A histidine on one helix marks the binding site of this target, a thioesterase domain-containing protein from Mycobacterium. A leucine and an alanine follow a turn further on, and the site also takes in the strand at the target's N-terminus.

Target sequence: MSYEPGPGAYNFAQLSGGSMAEMLDQTATHCGSLATGCPCPTLSMSVTILRAGTAKSYVATGRILKLTKTNAVLGADLDDDSGRRIATITVVSQLITDLGRLG

Starting design, a 91-residue minibinder: GRTFEFPSPEDIARSARVTRDAARRTVSVEYPIRLLDGRRRHVRETNAYDARGRQTGYVSELSRDGRSWVPILPPDASFLRRFKMRVPPAN

Predicted starting complex, target first:
């Protein structure tokens, strides 16, 4: 997913950690829903910031780490428009329904 | 395999159908996917724009048949005011 954060996403000319978490969480849970056909509401998340975010735009890439009957473990990586890794997330989510109830 | 990217960007680029408006902005991208349990679905990602060309909406939807669509992750309006999302060109 591609993002262009607005001025309110910044602290001291750097992308805020909370803004990174929002983009990463949305990307991870979207990836989970595409993979399973189920809503993936977040139970917990862990964000690791690796680099200051000073770019205009970013790309977040979702990953499937593990699936069970009732939960998903999801990841995402946030890269700036130069391809530098800015932050990563691990998300534990619910799987609200069985696989394939959506669509 | 511990992790993998899903859906595959290469698979999307190969199969995607792109709709553009008169200003050549991407309005929607539609592509087939296979769920991890083997079932097939269609995905549609859609942008909305205002008269100035600013993004005002995004939705991702699933369908079994390409006719009836269910949203899977529509961001709320607060998210969209803070983060412009772009549907990447498929090709």
């Amino acid at each position: 997913m591609s993002y262009e954060p607005g001025p309110g996403a910044y602290n001291f000319a750097q992308l805020s950690g909370g803004s990174m978490a929002e983009m990463l969480d949305q990307t991870a849970t979207h990836c989970g829903s595409l993979a399973t056909g189920c809503p993936c509401p977040t139970l917990s998340m862990s964000v690791t910031i690796l680099r200051a975010g000073t770019a205009k735009s970013y790309v977040a890439t979702g990953r499937i780490l593990k699936l069970t009957k009732t939960n998903a473990v999801l990841g995402a990586d946030l890269d700036d428009d130069s391809g530098r890794r800015i932050a990563t997330i691990t998300v534990v989510s619910q799987l609200i329904t069985d696989l394939g109830r959506l669509g | 395999g511990r992790t993998f990217e899903f859906p595959s960007p290469e698979d999307i680029a190969r199969s995607a159908r792109v709709t553009r408006d008169a200003a050549r902005r991407t309005v929607s991208v539609e592509y087939p996917i296979r769920l991890l349990d083997g079932r097939r679905r269609h995905v549609r990602e859609t942008n909305a724009y205002d008269a100035r060309g600013r993004q005002t909406g995004y939705v991702s939807e699933l369908s079994r048949d390409g006719r009836s669509w269910v949203p899977i992750l529509p961001p709320d309006a607060s998210f969209l005011r803070r983060f412009k999302m772009r549907v990447p060109p498929a090709n």

Nothing here is measured in a lab: the structures are predictions, and each effect is judged by how a model rates the interface.

At the start, binder S60, I72 and L73 meet that histidine, target H30. Binder I33, L35 and L36 cover the target stretch from L34 to G37, while binder residues 79 to 86 lie along the target's N-terminal segment and the helix bearing E22, M23 and Q26.

The first variant, S60L, is predicted to be neutral and is not kept. The serine, on binder strand 4, hydrogen-bonds to target H30, whereas leucine rests against target L34. Binder I72 also trades target H30 and L34 for P39, so the new nonpolar contacts may roughly offset the losses.

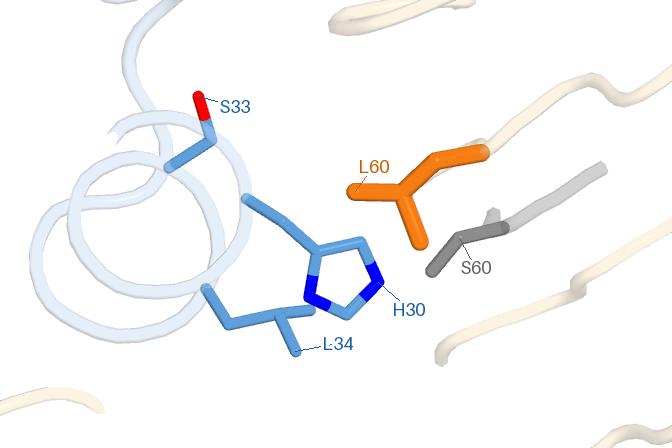
S60L beside target H30, S33 and L34, with the old side chain gray, the new one orange and target residues blue. These views use one predicted model apiece and draw its polar contacts as dashes; the text counts only contacts that most of the models share.

I72L, on strand 5, scores below the starting design. Isoleucine touches target H30, S33, L34 and L102, but leucine keeps only S33 and L34. The two are isomers, which suggests that the position of the branch matters here.

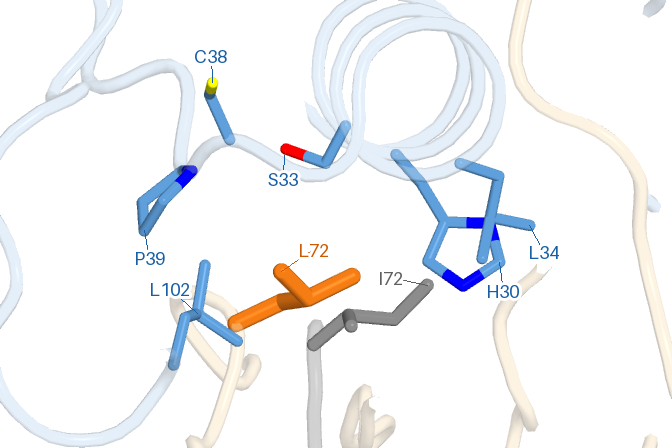
I72L with target H30, S33, L34, C38, P39 and L102.

The loop substitution E5P is predicted to be tolerated, and the starting design stays. Glutamate lies against target T61, while proline finds no lasting partner, so that contact seems to contribute little.

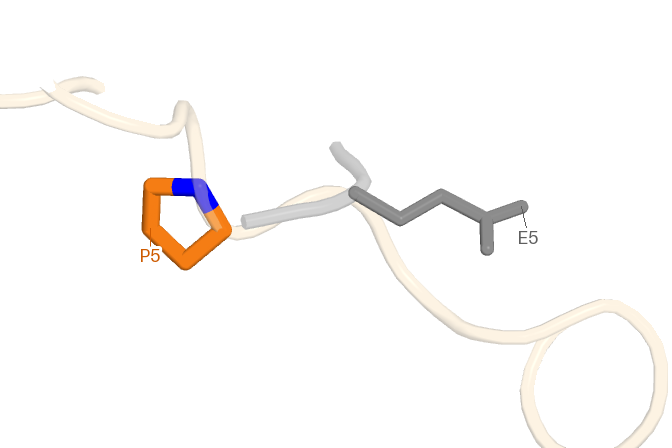
E5P, with the old binder laid onto the new pose and no target residue near enough to draw.

For I72M, the predicted effect is negative. The model cannot place this variant reliably, so its contacts are unknown. Flexible, unbranched methionine may fit less well than isoleucine against target H30 and L34.

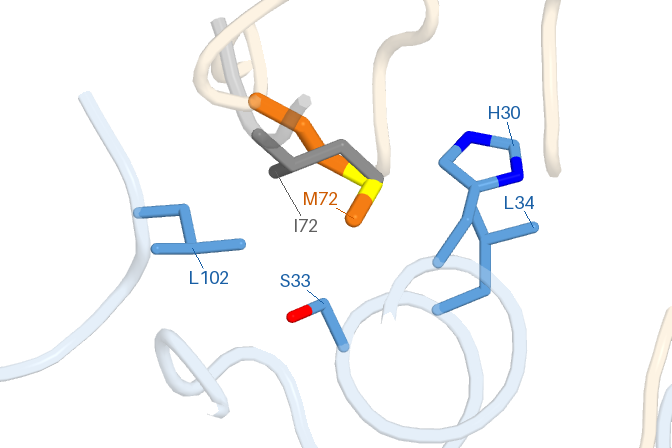
I72M with target H30, S33, L34 and L102.

T3V/L62K/M85Q is predicted to be severely damaging. Beforehand, binder T3 touches target L65 from a loop, L62 on strand 4 grazes the target around L34 and G37, and M85 on strand 6 meets target M1, Y3 and Q26. No trustworthy complex emerges afterwards. Added charge or polarity at nonpolar positions is a plausible cause, but no single substitution can be blamed.

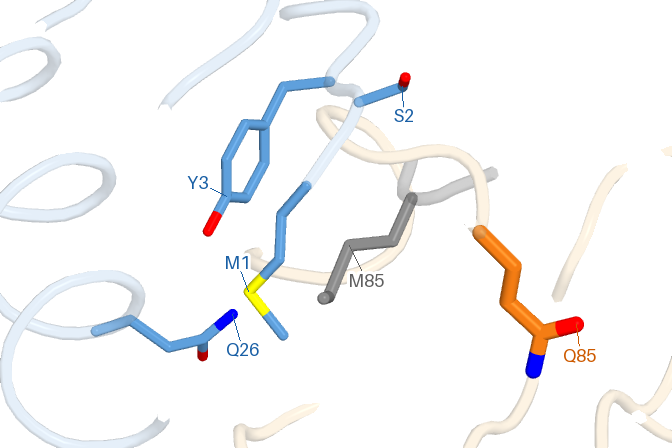
M85Q laid onto the earlier design's pose, with target M1, S2, Y3 and Q26.

I33F/L35E/R39L scores far below the starting design. On strand 2, I33 originally contacts target L34 and L35 covers target A35, T36 and G37, while R39 on strand 3 only brushes target L99. The variant's placement is uncertain. A bulky ring or a charge could disturb this patch, though the effects cannot be separated.

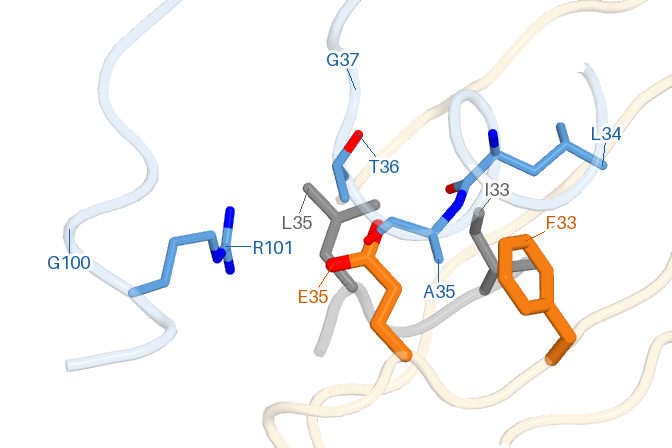
L35E and I33F with target L34, A35, T36, G37, G100 and R101.

F83V, on strand 6, is predicted to strengthen binding, and this variant becomes the best design so far. Phenylalanine spans target P5, A9, S19, E22 and M23; valine keeps P5 and M23 and adds Y3. Neighbouring binder R82 now touches target G8 and hydrogen-bonds to target S19. Valine suits strands, and its smaller size may leave the arginine room to settle.

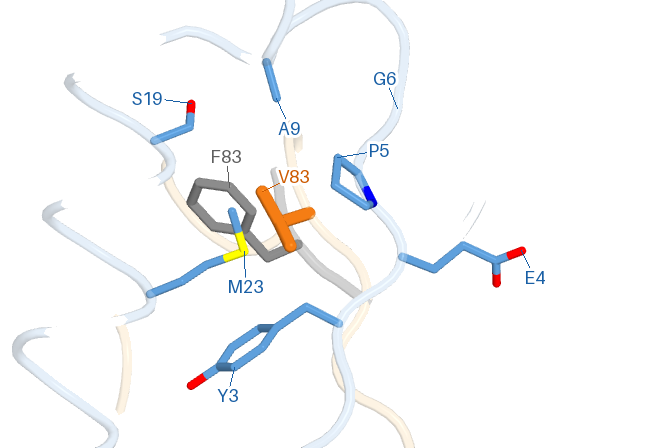
F83V with target Y3, E4, P5, G6, A9, S19 and M23.

On this new background, L35Y is predicted to be deleterious. Tyrosine keeps leucine's contacts with target A35 and T36 and hydrogen-bonds to the target G37 backbone. However, binder L36 loses its packing and backbone hydrogen bond with target A35, which may cost more than the new bond returns.

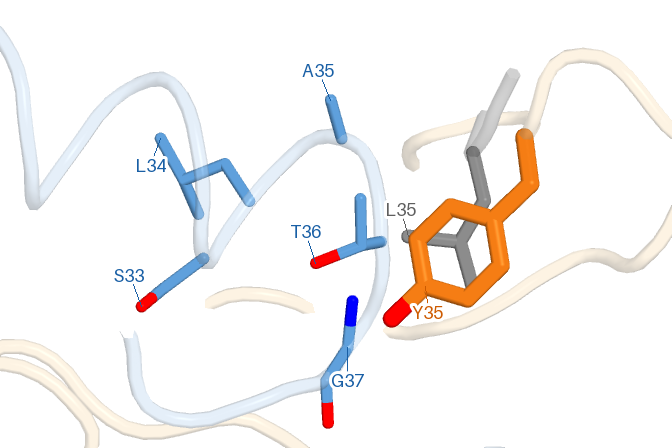
L35Y with target residues S33 to G37.

S60Q has a strongly negative predicted effect. Glutamine still touches target H30 but lacks serine's hydrogen bond, and it reaches target L34, which binder I72 loses. Polarity alone appears insufficient, perhaps because the longer side chain crowds its neighbour.

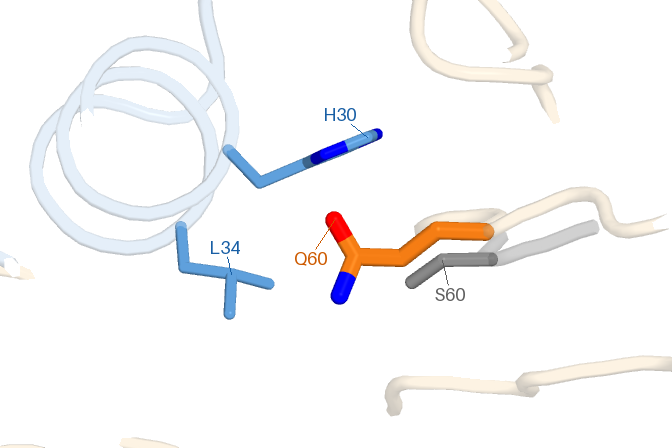
S60Q with target H30 and L34.

R86K scores about level with the best design so far and is not adopted. This loop residue keeps its packing and backbone hydrogen bond with target S2 but gives up the salt bridge to target E4, which therefore looks dispensable.

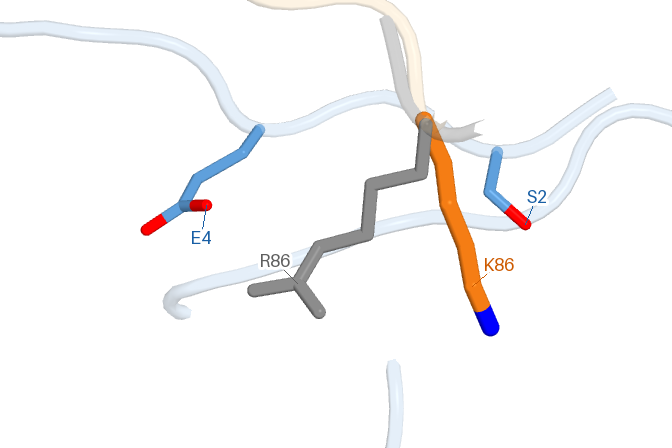
R86K with target S2 and E4.

M85S is predicted to weaken binding. Methionine lies against target M1 and Y3, whereas serine holds no steady contact. The binder shifts, and its F79 leaves target Y3, M23 and Q26, suggesting that the long nonpolar side chain helps seat this whole region.

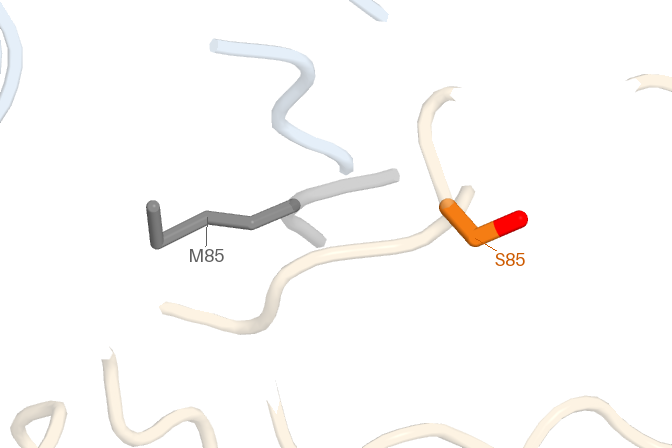
M85S, with the old binder laid onto the new pose and no target residue within drawing range.

L36A is predicted to be neutral, so leucine stays. Alanine preserves both the packing and the backbone hydrogen bond with target A35. This loop position seems to work mainly through its main chain.

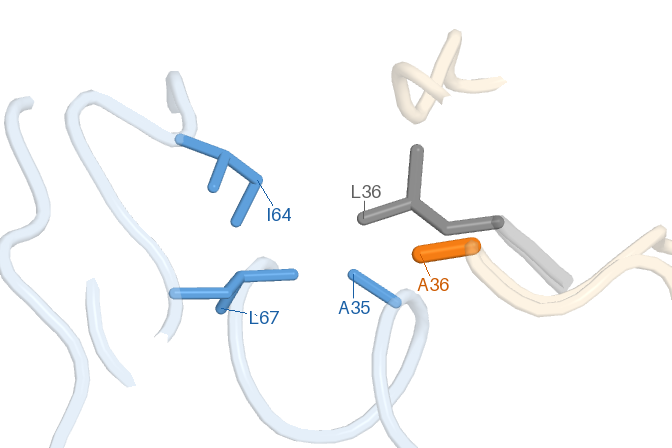
L36A with target A35, I64 and L67.

R2L/K84R/R86K is predicted to be advantageous, and all three substitutions are carried forward. Where binder R2 has no stable partner, leucine reaches from its loop to the nonpolar target residues I64 and L67. Positions 84 and 86 keep their backbone hydrogen bonds to target E4 and S2, although the E4 salt bridge goes, and binder R39 gains a hydrogen bond to the target G103 backbone. The new hydrophobic contact is an appealing explanation, but neither R2L nor K84R is tested alone.

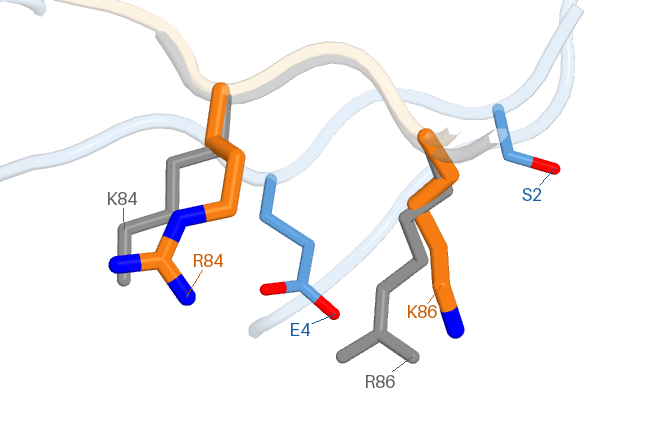
R86K and K84R with target S2 and E4.

Tried on the updated design, S60L scores below the best design so far. Leucine again swaps the hydrogen bond to target H30 for contact with target L34, and binder I72 again loses both residues. These changes resemble those of the earlier neutral variant, so the contacts do not explain the different outcome.

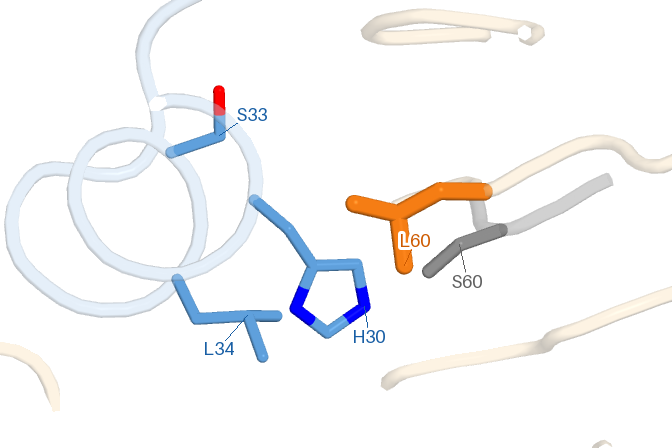
S60L with target H30, S33 and L34.

F79M, in binder helix 2, is predicted to be highly deleterious. The phenyl ring sits among target Y3, E22, M23 and Q26, and methionine holds none of them. The binder moves, and its R82 loses the backbone hydrogen bond to target G6. A broad, rigid ring is probably needed to bridge the target's strand and helix.

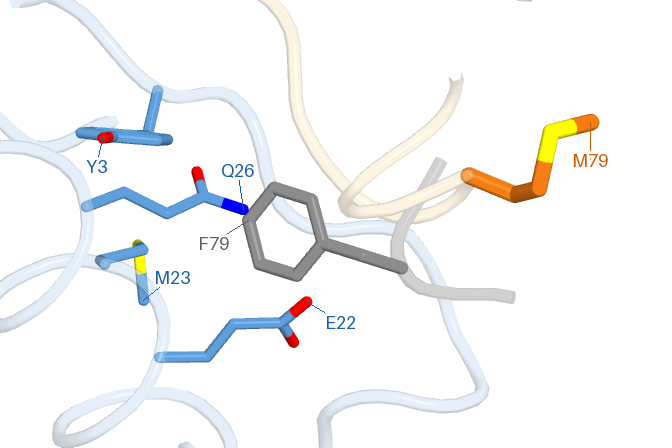
F79M with target Y3, E22, M23 and Q26.

The predicted effect of L62V is negative. Leucine by now rests on target G37, which the shorter valine apparently cannot reach. Binder R39 also loses its hydrogen bond to target G103, and a salt bridge gained between binder K86 and target E4 does not make up the difference.

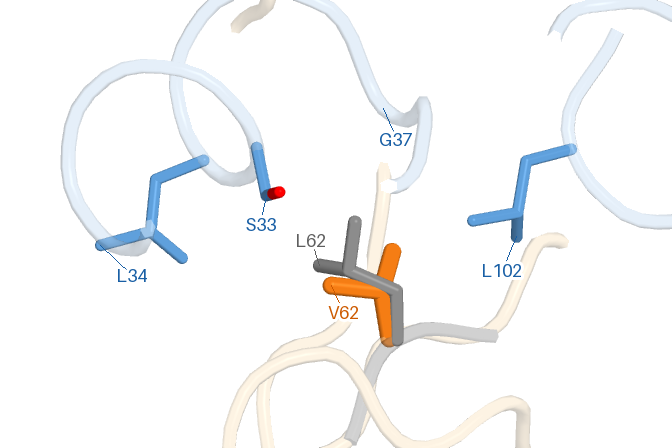
L62V with target S33, L34, G37 and L102.

R39D/R82K/V83R is predicted to be damaging. Binder position 39 exchanges its hydrogen bond to target G103 for a salt bridge with target R101. At position 82 in helix 2, arginine's links to target G6, G8, A9, S19 and E22 give way to lysine's with Y3 and Q26. Position 83 leaves target Y3, P5 and M23 to bond with S2 and E4. The binder shifts, and its new polar contacts seem a poor exchange, though the blame cannot be divided.

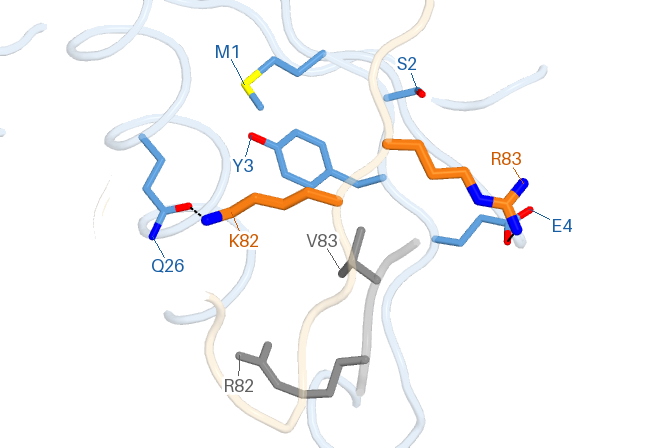
R82K and V83R, with the old binder laid onto the new pose, beside target M1, S2, Y3, E4 and Q26.

F6P is predicted to be beneficial and is kept. Phenylalanine lies against target L34, which proline only skims. Binder R64 moves from target L102 to G103, and binder R39 loses its hydrogen bond there. The contacts offer no clear reason for the gain, although proline may stiffen its loop.

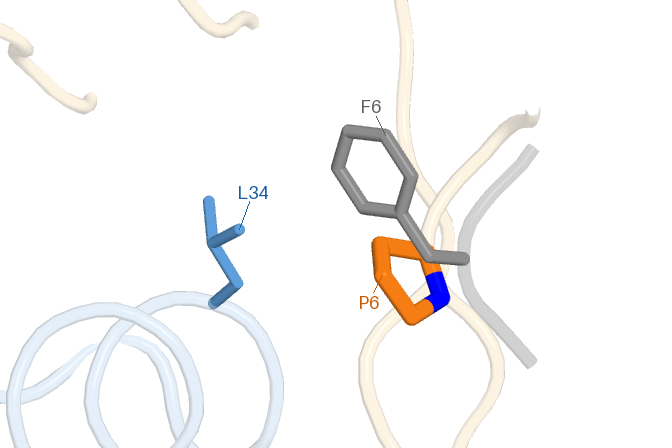
F6P with target L34.

With that proline in place, I72L scores far below the best design so far. Isoleucine contacts target H30, S33 and L34, while leucine retains only S33. As before, isoleucine's branch close to the backbone appears to suit this helix surface.

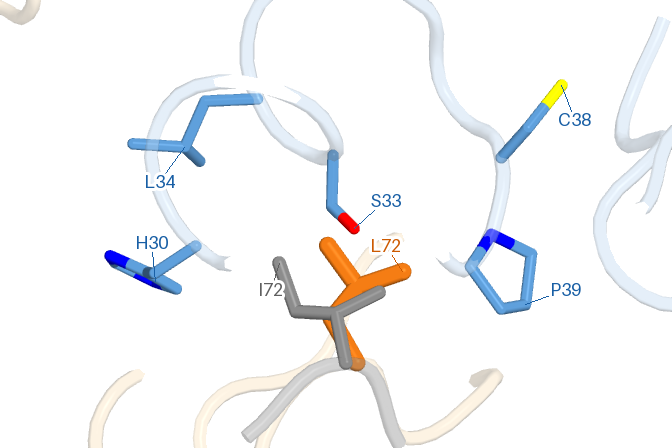
I72L with target H30, S33, L34, C38 and P39.

The best design overall carries R2L/F6P/F83V/K84R/R86K. It scores far above the start, and its interface is predicted with confidence.

Final sequence: GLTFEPPSPEDIARSARVTRDAARRTVSVEYPIRLLDGRRRHVRETNAYDARGRQTGYVSELSRDGRSWVPILPPDASFLRRVRMKVPPAN

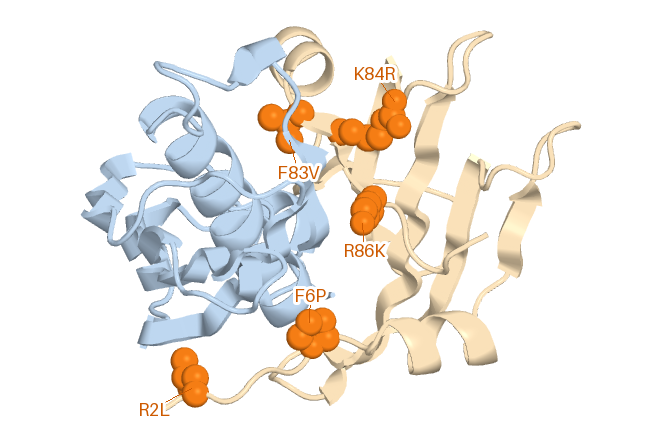
The final complex, with the target pale blue, the binder pale orange and side chains that differ from the start as orange spheres.

Around target H30 and L34, the predictions favor a small hydrogen-bonding serine at binder position 60 and isoleucine at 72, with leucines at 35 and 62 covering the nearby target G37. Around target Y3 and M23, they favor an aromatic ring at binder position 79, compact valine at 83 and methionine at 85, with binder R82 reaching target S19 and E22. Binder positions 36, 84 and 86 supply backbone hydrogen bonds and seem less particular about side chains. Proline is favored at binder position 6, and leucine at 2 may help against target I64 and L67.

The predictions argue against reshaping binder I72, lengthening S60, removing the F79 ring, shortening L62 or M85, or putting tyrosine at 35. A new hydrogen bond or salt bridge is not expected to help when it comes at the cost of the packing around it.